# Design review: a minibinder against ribosomal protein bS6

The surface covered by the binder lay mostly on the target's β-strands, where hydrophobic side chains sat among charged ones, and extended onto a neighbouring helix. The target was small ribosomal subunit protein bS6 from an unclassified Candidatus Melainabacteria organism, and the sequence used may represent one domain of it.

Target sequence: MQKAPVKNLYEALIIIKPNLSDDDIEKNISQVESAIKNYGGNIVRIEEPVRRKFTHKIKSFKEGYYISFLFNAPPESPNTLKRTLIISDDVLRHVVLRREN

Starting binder, 84 residues: SSKKANQIIELARKYAEKAKTAKDLEELQKQFNSELKKILADSGYEFIPDFTPEDLAEIQRNGMVFQKFAFQDMGPLLERLASQ

In silico complex, binder last:
């Protein structure tokens, strides 16, 4: 008898460069969405990008686009997603949080 | 929630300083994550660390730059908490 797969609720907040075109922003959203799905996750909600100023500069930028992804995924998926985000040139910062259901 | 934000800022400063001379980054991250979990206990969030134990061992062995990797940038977490 096979056990049901464990999925948790996560939120990934990413912060991307402010000097991107609308097409580049959408490409970044699609790439993150695809990564989540490829790692066994299901998108619950993607919030609209919000442009915000930083308290302190990040890599010479004073602001960025904040994009929140709410998704269900197996426990190993967040680490794999973080690796993808770390190597992305457009992603300045990120955080992944587990939500309690 | 500015109280939680201040607690997280102070915790991050404490551990960033400890990381500069730490002999065992994995143990230090475990301690940091344990304290952070207590601060977040009533928020319904659990912070997911940037680095696995294997990543931290590699960083320690190779002496990589800490400003990006050693003790996670808390900015995005603080922004998420401030938006509530």
């Amino acid at each position: 008898m096979q056990k049901a797969p464990v999925k948790n609720l996560y939120e990934a907040l990413i912060i991307i460069k402010p000097n991107l075109s609308d097409d580049d922003i959408e490409k970044n959203i699609s790439q993150v969405e695809s990564a989540i799905k490829n790692y066994g996750g299901n998108i619950v909600r993607i919030e609209e990008p919000v442009r915000r100023k930083f308290t302190h500069k990040i890599k010479s930028f004073k602001e960025g686009y904040y994009i929140s992804f709410l998704f269900n995924a197996p426990p190993e998926s967040p680490n794999t997603l973080k690796r993808t985000l770390i190597i992305s040139d457009d992603v300045l910062r990120h955080v992944v949080l587990r939500r309690e259901n | 929630s500015s109280k939680k934000a201040n607690q997280i800022i102070e915790l991050a400063r404490k551990y960033a300083e400890k990381a500069k001379t730490a002999k065992d980054l994995e143990e230090l991250q475990k301690q940091f994550n344990s304290e952070l979990k207590k601060i977040l206990a009533d928020s319904g969030y659990e912070f997911i660390p940037d680095f696995t134990p294997e990543d931290l061992a590699e960083i320690q062995r190779n002496g990589m730059v800490f400003q990006k990797f050693a003790f996670q940038d808390m900015g995005p977490l603080l922004e998420r908490l401030a938006s509530q």

The binder's first strand and its flanking loops formed backbone hydrogen bonds with target V96, R98 and E100, while its fourth helix lay across the sheet. Each variant was built from, and compared with, the incumbent, meaning the best design up to that point. Nothing was measured: the structures were predicted, and each outcome was deduced from a computed assessment of the interface. Substitutions always refer to the binder, and target residues are labelled as such.

## 1. G44K, Y45E and F47W

G44 made a backbone hydrogen bond with target E100, Y45 rested against target L97 and R99, and F47 touched target V95 and L97. Replacing all three was predicted to impair binding severely, and the starting design remained the incumbent. No reliable binding arrangement emerged. Putting a charge against target L97 may have contributed, but the three effects could not be separated.

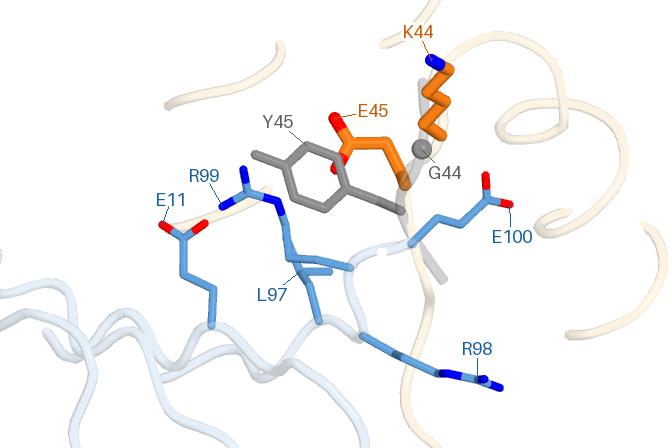
Y45E and G44K overlaid on the earlier pose near target L97, R99 and E100, with old side chains gray, new ones orange and target residues blue. Each close-up shows one of several predicted models, with close polar atoms joined by dashes; a bond that most other predictions lack is treated as absent in the text.

## 2. I48T and P49K

Loop residue I48 nestled among target Y10, K82, V96 and L97, whereas P49 only grazed target N79 and K82. This variant was predicted to bind far more weakly and was dropped. Its placement was uncertain. Threonine probably filled the largely nonpolar site poorly, and losing proline may have loosened the loop.

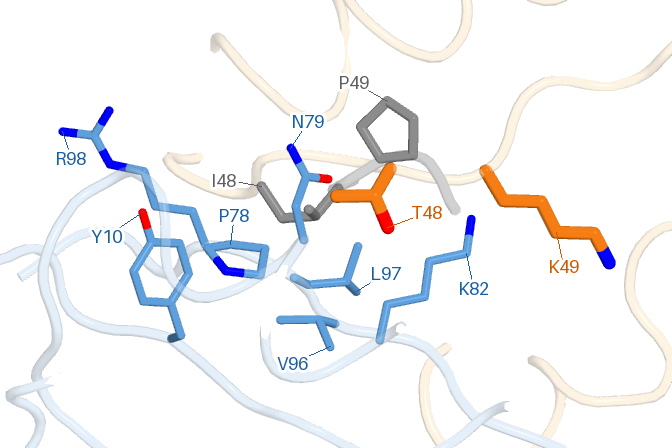
I48T and P49K beside target Y10, N79, K82 and V96.

## 3. G44D

Aspartate replaced the glycine whose backbone bonded to target E100, just before the binder's first strand. The substitution was predicted to be harmful and was not kept. The complex could not be modelled confidently. Repulsion from target E100 was possible, as was a need for glycine's backbone freedom, which would also fit the earlier variant containing G44K.

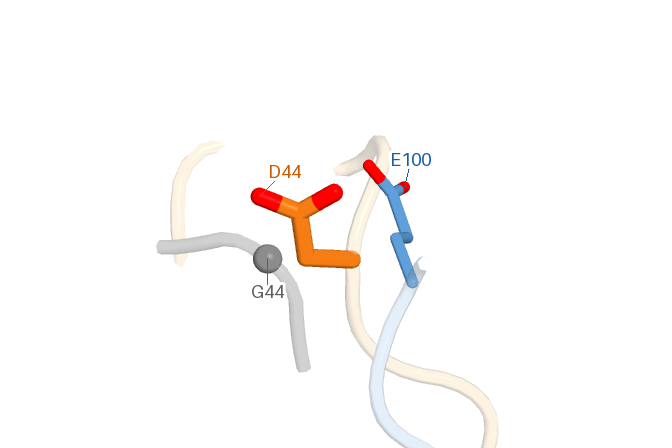
G44D overlaid on the earlier pose beside target E100.

## 4. F69M

F69 sat in a loop and had no lasting contact with the target. Methionine there was predicted to impair binding, so the incumbent stood. No dependable pose resulted, and interface contacts did not explain the loss.

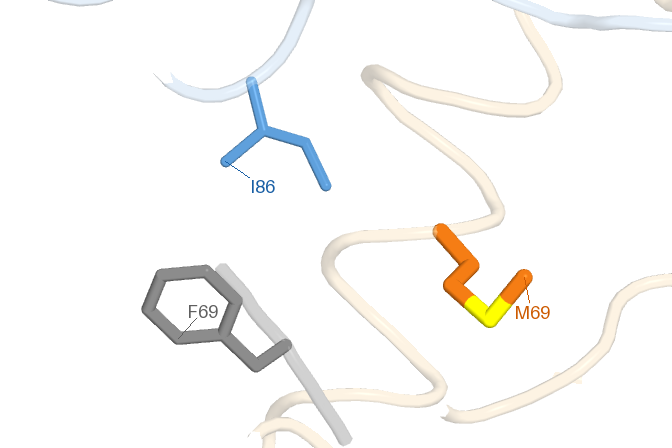
F69M overlaid on the earlier pose, with target I86.

## 5. Y45E, I48L and T52A

Y45 covered target L97 and R99, I48 occupied the site around target Y10 and V96, and T52 leaned on target N79. Much weaker binding was predicted, and the variant was discarded. Its docking was unresolved. A carboxylate on a hydrophobic patch, altered branching at position 48 or the shortened side chain at 52 could each have been responsible.

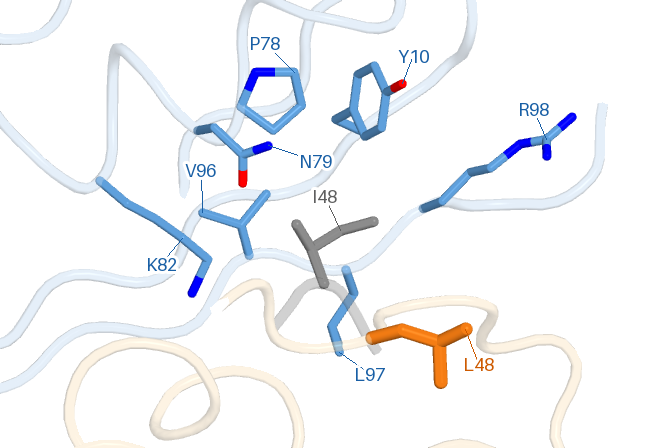
I48L overlaid on the earlier pose among target Y10, K82, V96 and L97.

## 6. Y45L and E58D

Y45 lay on the strand against target L97 and R99, while E58, in the third helix, had no persistent target partner. Together the substitutions were predicted to improve binding, and this variant became the incumbent. L45 kept the same partners, and D58 remained out of contact. Leucine may have fitted more neatly against target L97 and the aliphatic stem of target R99, although neither substitution was tested alone.

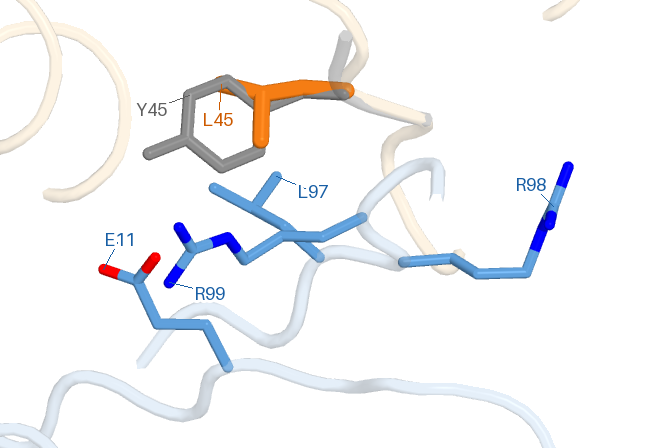
Y45L next to target L97 and R99.

## 7. F47L, F69L and P76L

F47 touched target V95 and L97, and F69 had no regular partner. P76, in the fourth helix, met target I15, R93, H94 and V95. The variant was predicted to bind more tightly, and all three leucines were carried forward.

L47 retained only target L97, and L69 stayed clear of the interface. L76 added target L13 and Y66 to the proline's contacts. Elsewhere, binder I48 reached target P78, and binder E79 gained a hydrogen bond to target Y66. The binder may have settled more closely onto the sheet, but no single substitution could be credited.

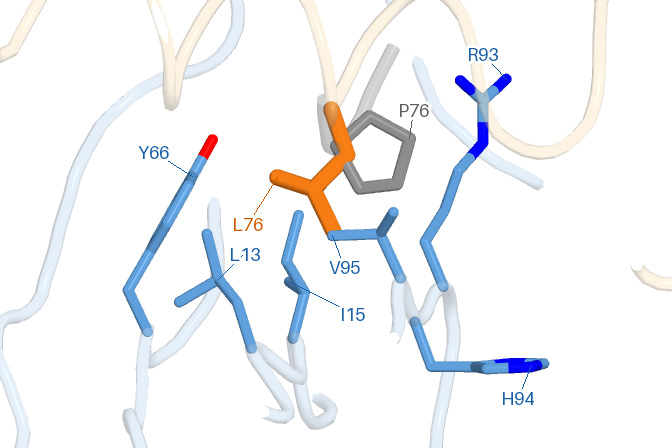
P76L among target L13, I15, Y66, R93, H94 and V95.

## 8. I48T, D50E and L76Y

I48 now contacted target Y10, P78, K82, V96 and L97, D50 formed a salt bridge with target K82, and L76 covered the patch around target I15 and V95. The combination was predicted to be very harmful and was rejected. It yielded no credible complex. Threonine at 48 was again a suspect, though a longer acid or a bulky tyrosine could also have disturbed the fit.

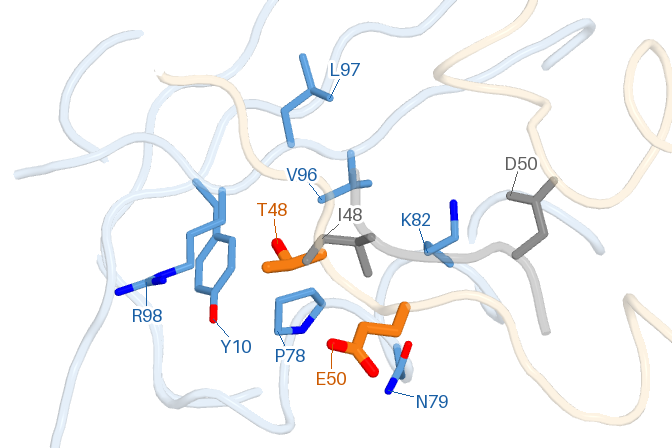
I48T and D50E overlaid on the earlier pose near target Y10, P78, K82 and V96.

## 9. S2N and L76P

S2, in the first helix, did not engage the target, while L76 touched target L13, I15, Y66, R93, H94 and V95. The pair was predicted to be harmless but of no clear benefit, so the incumbent stayed.

N2 made no contact, and the restored proline kept only target R93, H94 and V95. Binder D50 stopped packing against target K82, and binder E79 lost its hydrogen bond to target Y66. Those extra contacts apparently mattered little, which cautioned against crediting the gain in variant 7 to L76 alone.

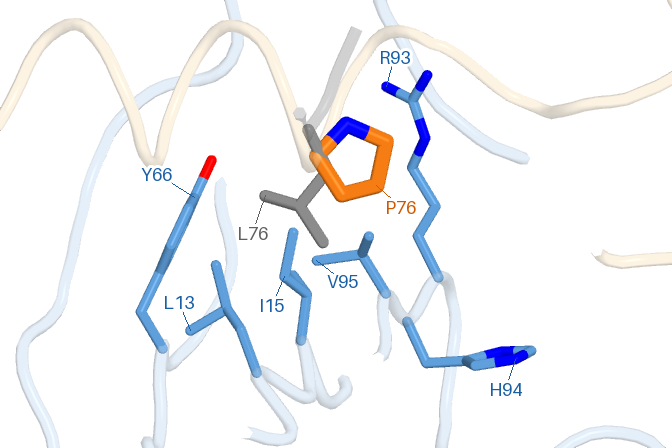
L76P beside target L13, I15, Y66, R93, H94 and V95.

## 10. I48S and R80D

I48 filled the site between target Y10, P78 and V96, and R80 formed a salt bridge with target E11 while lying near the like-charged target R99. These substitutions were predicted to impair binding greatly, and neither was retained. The binding mode was unclear. Serine presumably gave up hydrophobic packing, while aspartate would have set a negative charge opposite target E11.

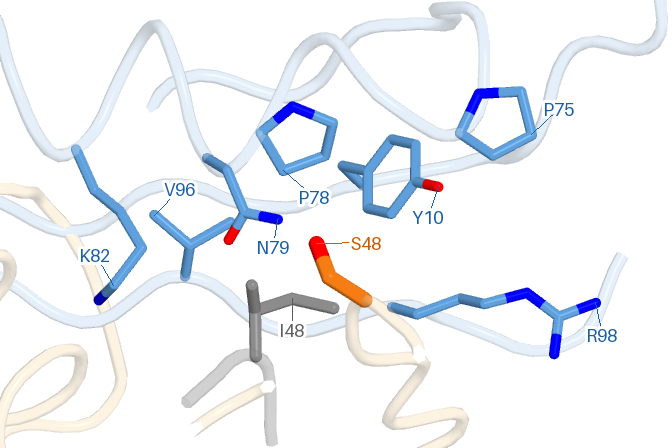
I48S overlaid on the earlier pose among target Y10, P78, K82 and V96.

## 11. E46V, L76M and L77A

E46 held target R98 through both a backbone hydrogen bond and a salt bridge. L76 lay on the patch around target V95, and L77 rested on target L97. A steep fall in binding was predicted, leaving the incumbent in place. With no trustworthy pose to inspect, plausible causes included the loss of the charge pair and reduced cover over target L97.

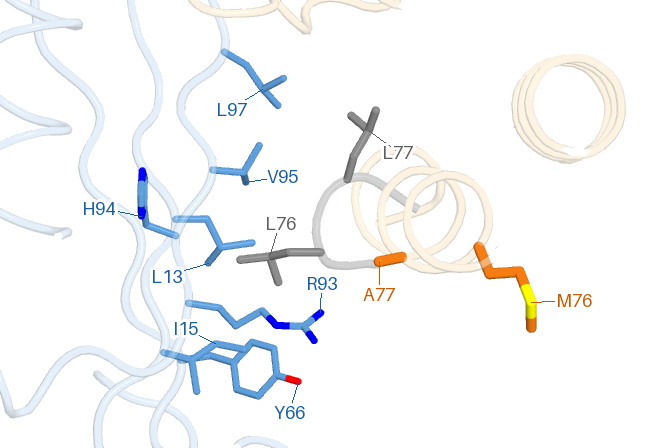
L76M and L77A overlaid on the earlier pose near target L13, I15, V95 and L97.

## 12. F51L, F71M and R80K

Neither loop phenylalanine consistently touched the target, whereas R80 paired with target E11. The variant was predicted to bind much more weakly and was set aside. It could not be placed reliably. Lysine preserved the charge, so either arginine's reach and hydrogen bonding may have mattered, or the phenylalanines may have supported the binder's own fold.

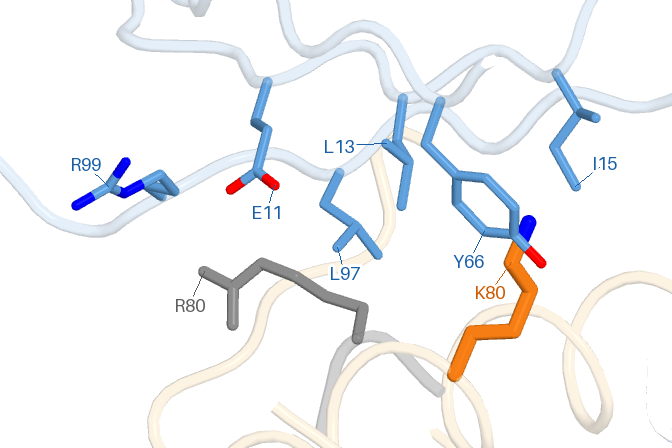
R80K overlaid on the earlier pose near target E11, L97 and R99.

## 13. L45M, I48Y and E79D

L45 contacted target L97 and R99, I48 sat between the target's helix and sheet, and E79 hydrogen-bonded to target Y66. This set was predicted to be strongly harmful and was not adopted. The resulting geometry was doubtful. Tyrosine may have been too large for the isoleucine's site, and aspartate too short to reach target Y66.

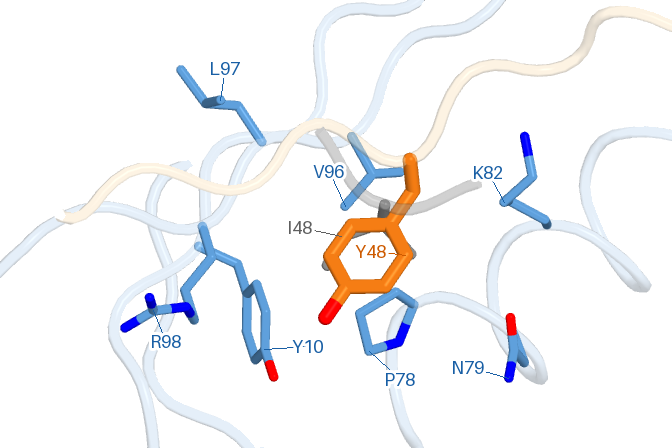
I48Y among target Y10, P78, K82, V96 and L97.

## 14. L76F

Phenylalanine replaced the leucine lying against target L13, I15, Y66, R93, H94 and V95. On its own, this was predicted to weaken binding sharply, and leucine was kept. No convincing pose was found. Since proline and leucine were both tolerated, the aromatic ring was probably too bulky to fit between the binder's helix and the target's sheet, consistent with the variant containing L76Y.

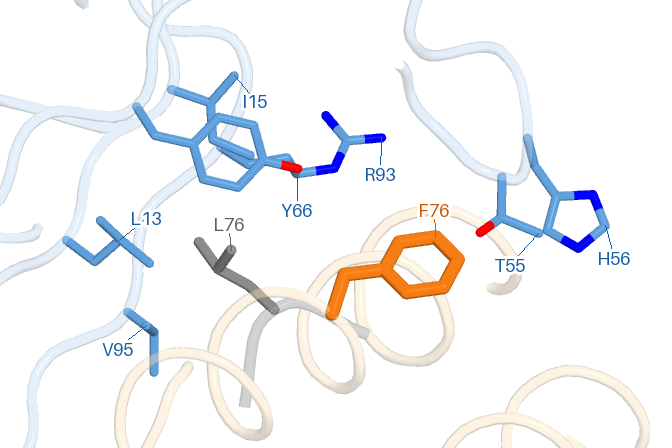
L76F near target L13, I15, Y66, R93 and V95.

## 15. L45Q

L45, packed against target L97 and R99, gave way to a polar side chain of similar size. Binding was predicted to suffer greatly, and the incumbent held. Although the new contacts were uncertain, the result suggested a need for nonpolar surface here, which leucine or a tyrosine ring could supply. Both variants containing Y45E agreed with that reading.

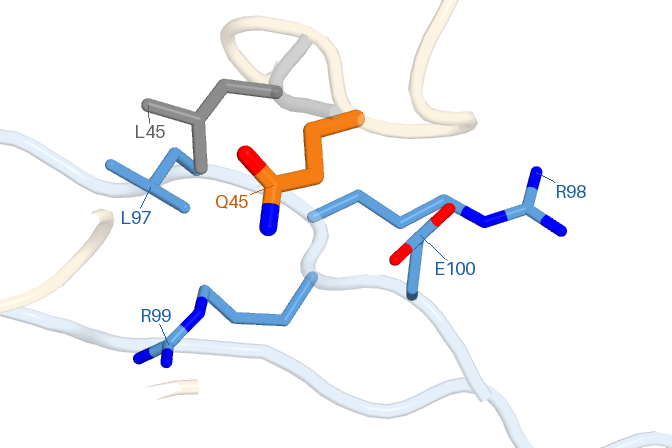
L45Q beside target L97, R98, R99 and E100.

## 16. M74T

M74 belonged to the fourth helix and made no sustained target contact. Threonine was predicted to be helpful, and the variant became the incumbent. T74 did not engage the target either, and binder D50 lost its packing against target K82 while keeping the salt bridge. The contacts did not account for the gain, though an effect on the start of the helix was conceivable.

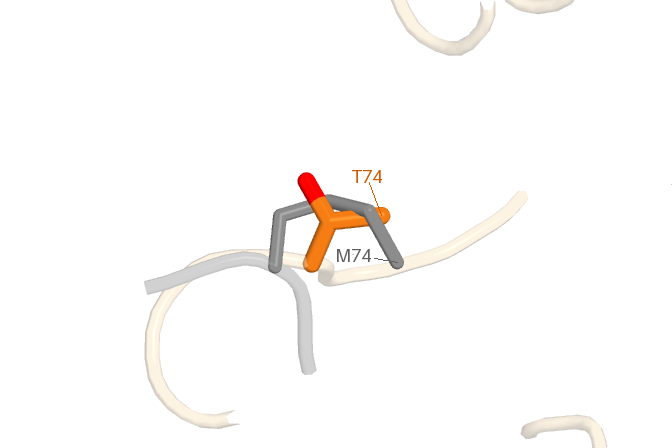
M74T, with no target residue near enough to be drawn.

## 17. Q72I

Q72 was a loop residue without a stable partner on the target. Isoleucine was predicted to impair binding, so glutamine stayed. I72 also remained off the interface, but binder T52 lost contact with target N79. A branched hydrophobic side chain may have shifted the loops indirectly.

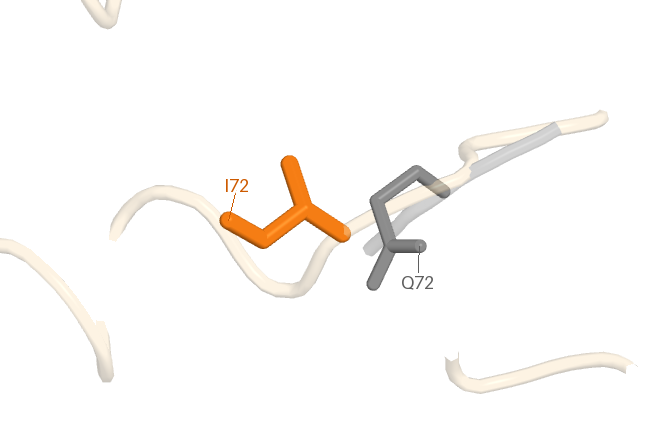
Q72I, with no target residue close enough to appear.

## The resulting design

The best design was variant 16, carrying Y45L, F47L, E58D, F69L, M74T and P76L. It was predicted to bind far more tightly than the starting design, and its interface was modelled with confidence.

Final sequence: SSKKANQIIELARKYAEKAKTAKDLEELQKQFNSELKKILADSGLELIPDFTPEDLADIQRNGMVFQKLAFQDTGLLLERLASQ

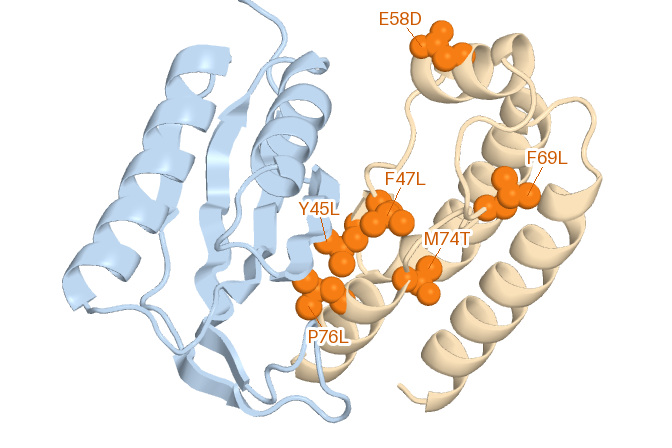
The whole final complex, with the target pale blue, the binder pale orange and side chains that differ from the start as orange spheres.

## What this target wants from a binder

The predictions favored a strand and flanking loops paired through the backbone with target V96, R98 and E100, backed by moderately sized hydrophobic side chains. Binder L45, L47 and L77 covered target L97, and binder I48 filled the site beside target Y10, P78 and K82. Leucine or proline suited position 76, over target V95. Around this core, the favored design kept salt bridges from binder E46, D50, D73 and R80 to target R98, K82, R93 and E11, respectively, and a hydrogen bond from binder E79 to target Y66. None of these polar side chains was tested alone.

Single substitutions argued most strongly against glutamine at 45 and phenylalanine at 76, and also against aspartate in place of G44. Every variant that replaced I48 was predicted to bind far more weakly, so isoleucine was the safer choice, although other substitutions always accompanied its loss. Away from the interface, the predictions favored threonine at 74, and disfavored methionine in place of F69 and isoleucine in place of Q72.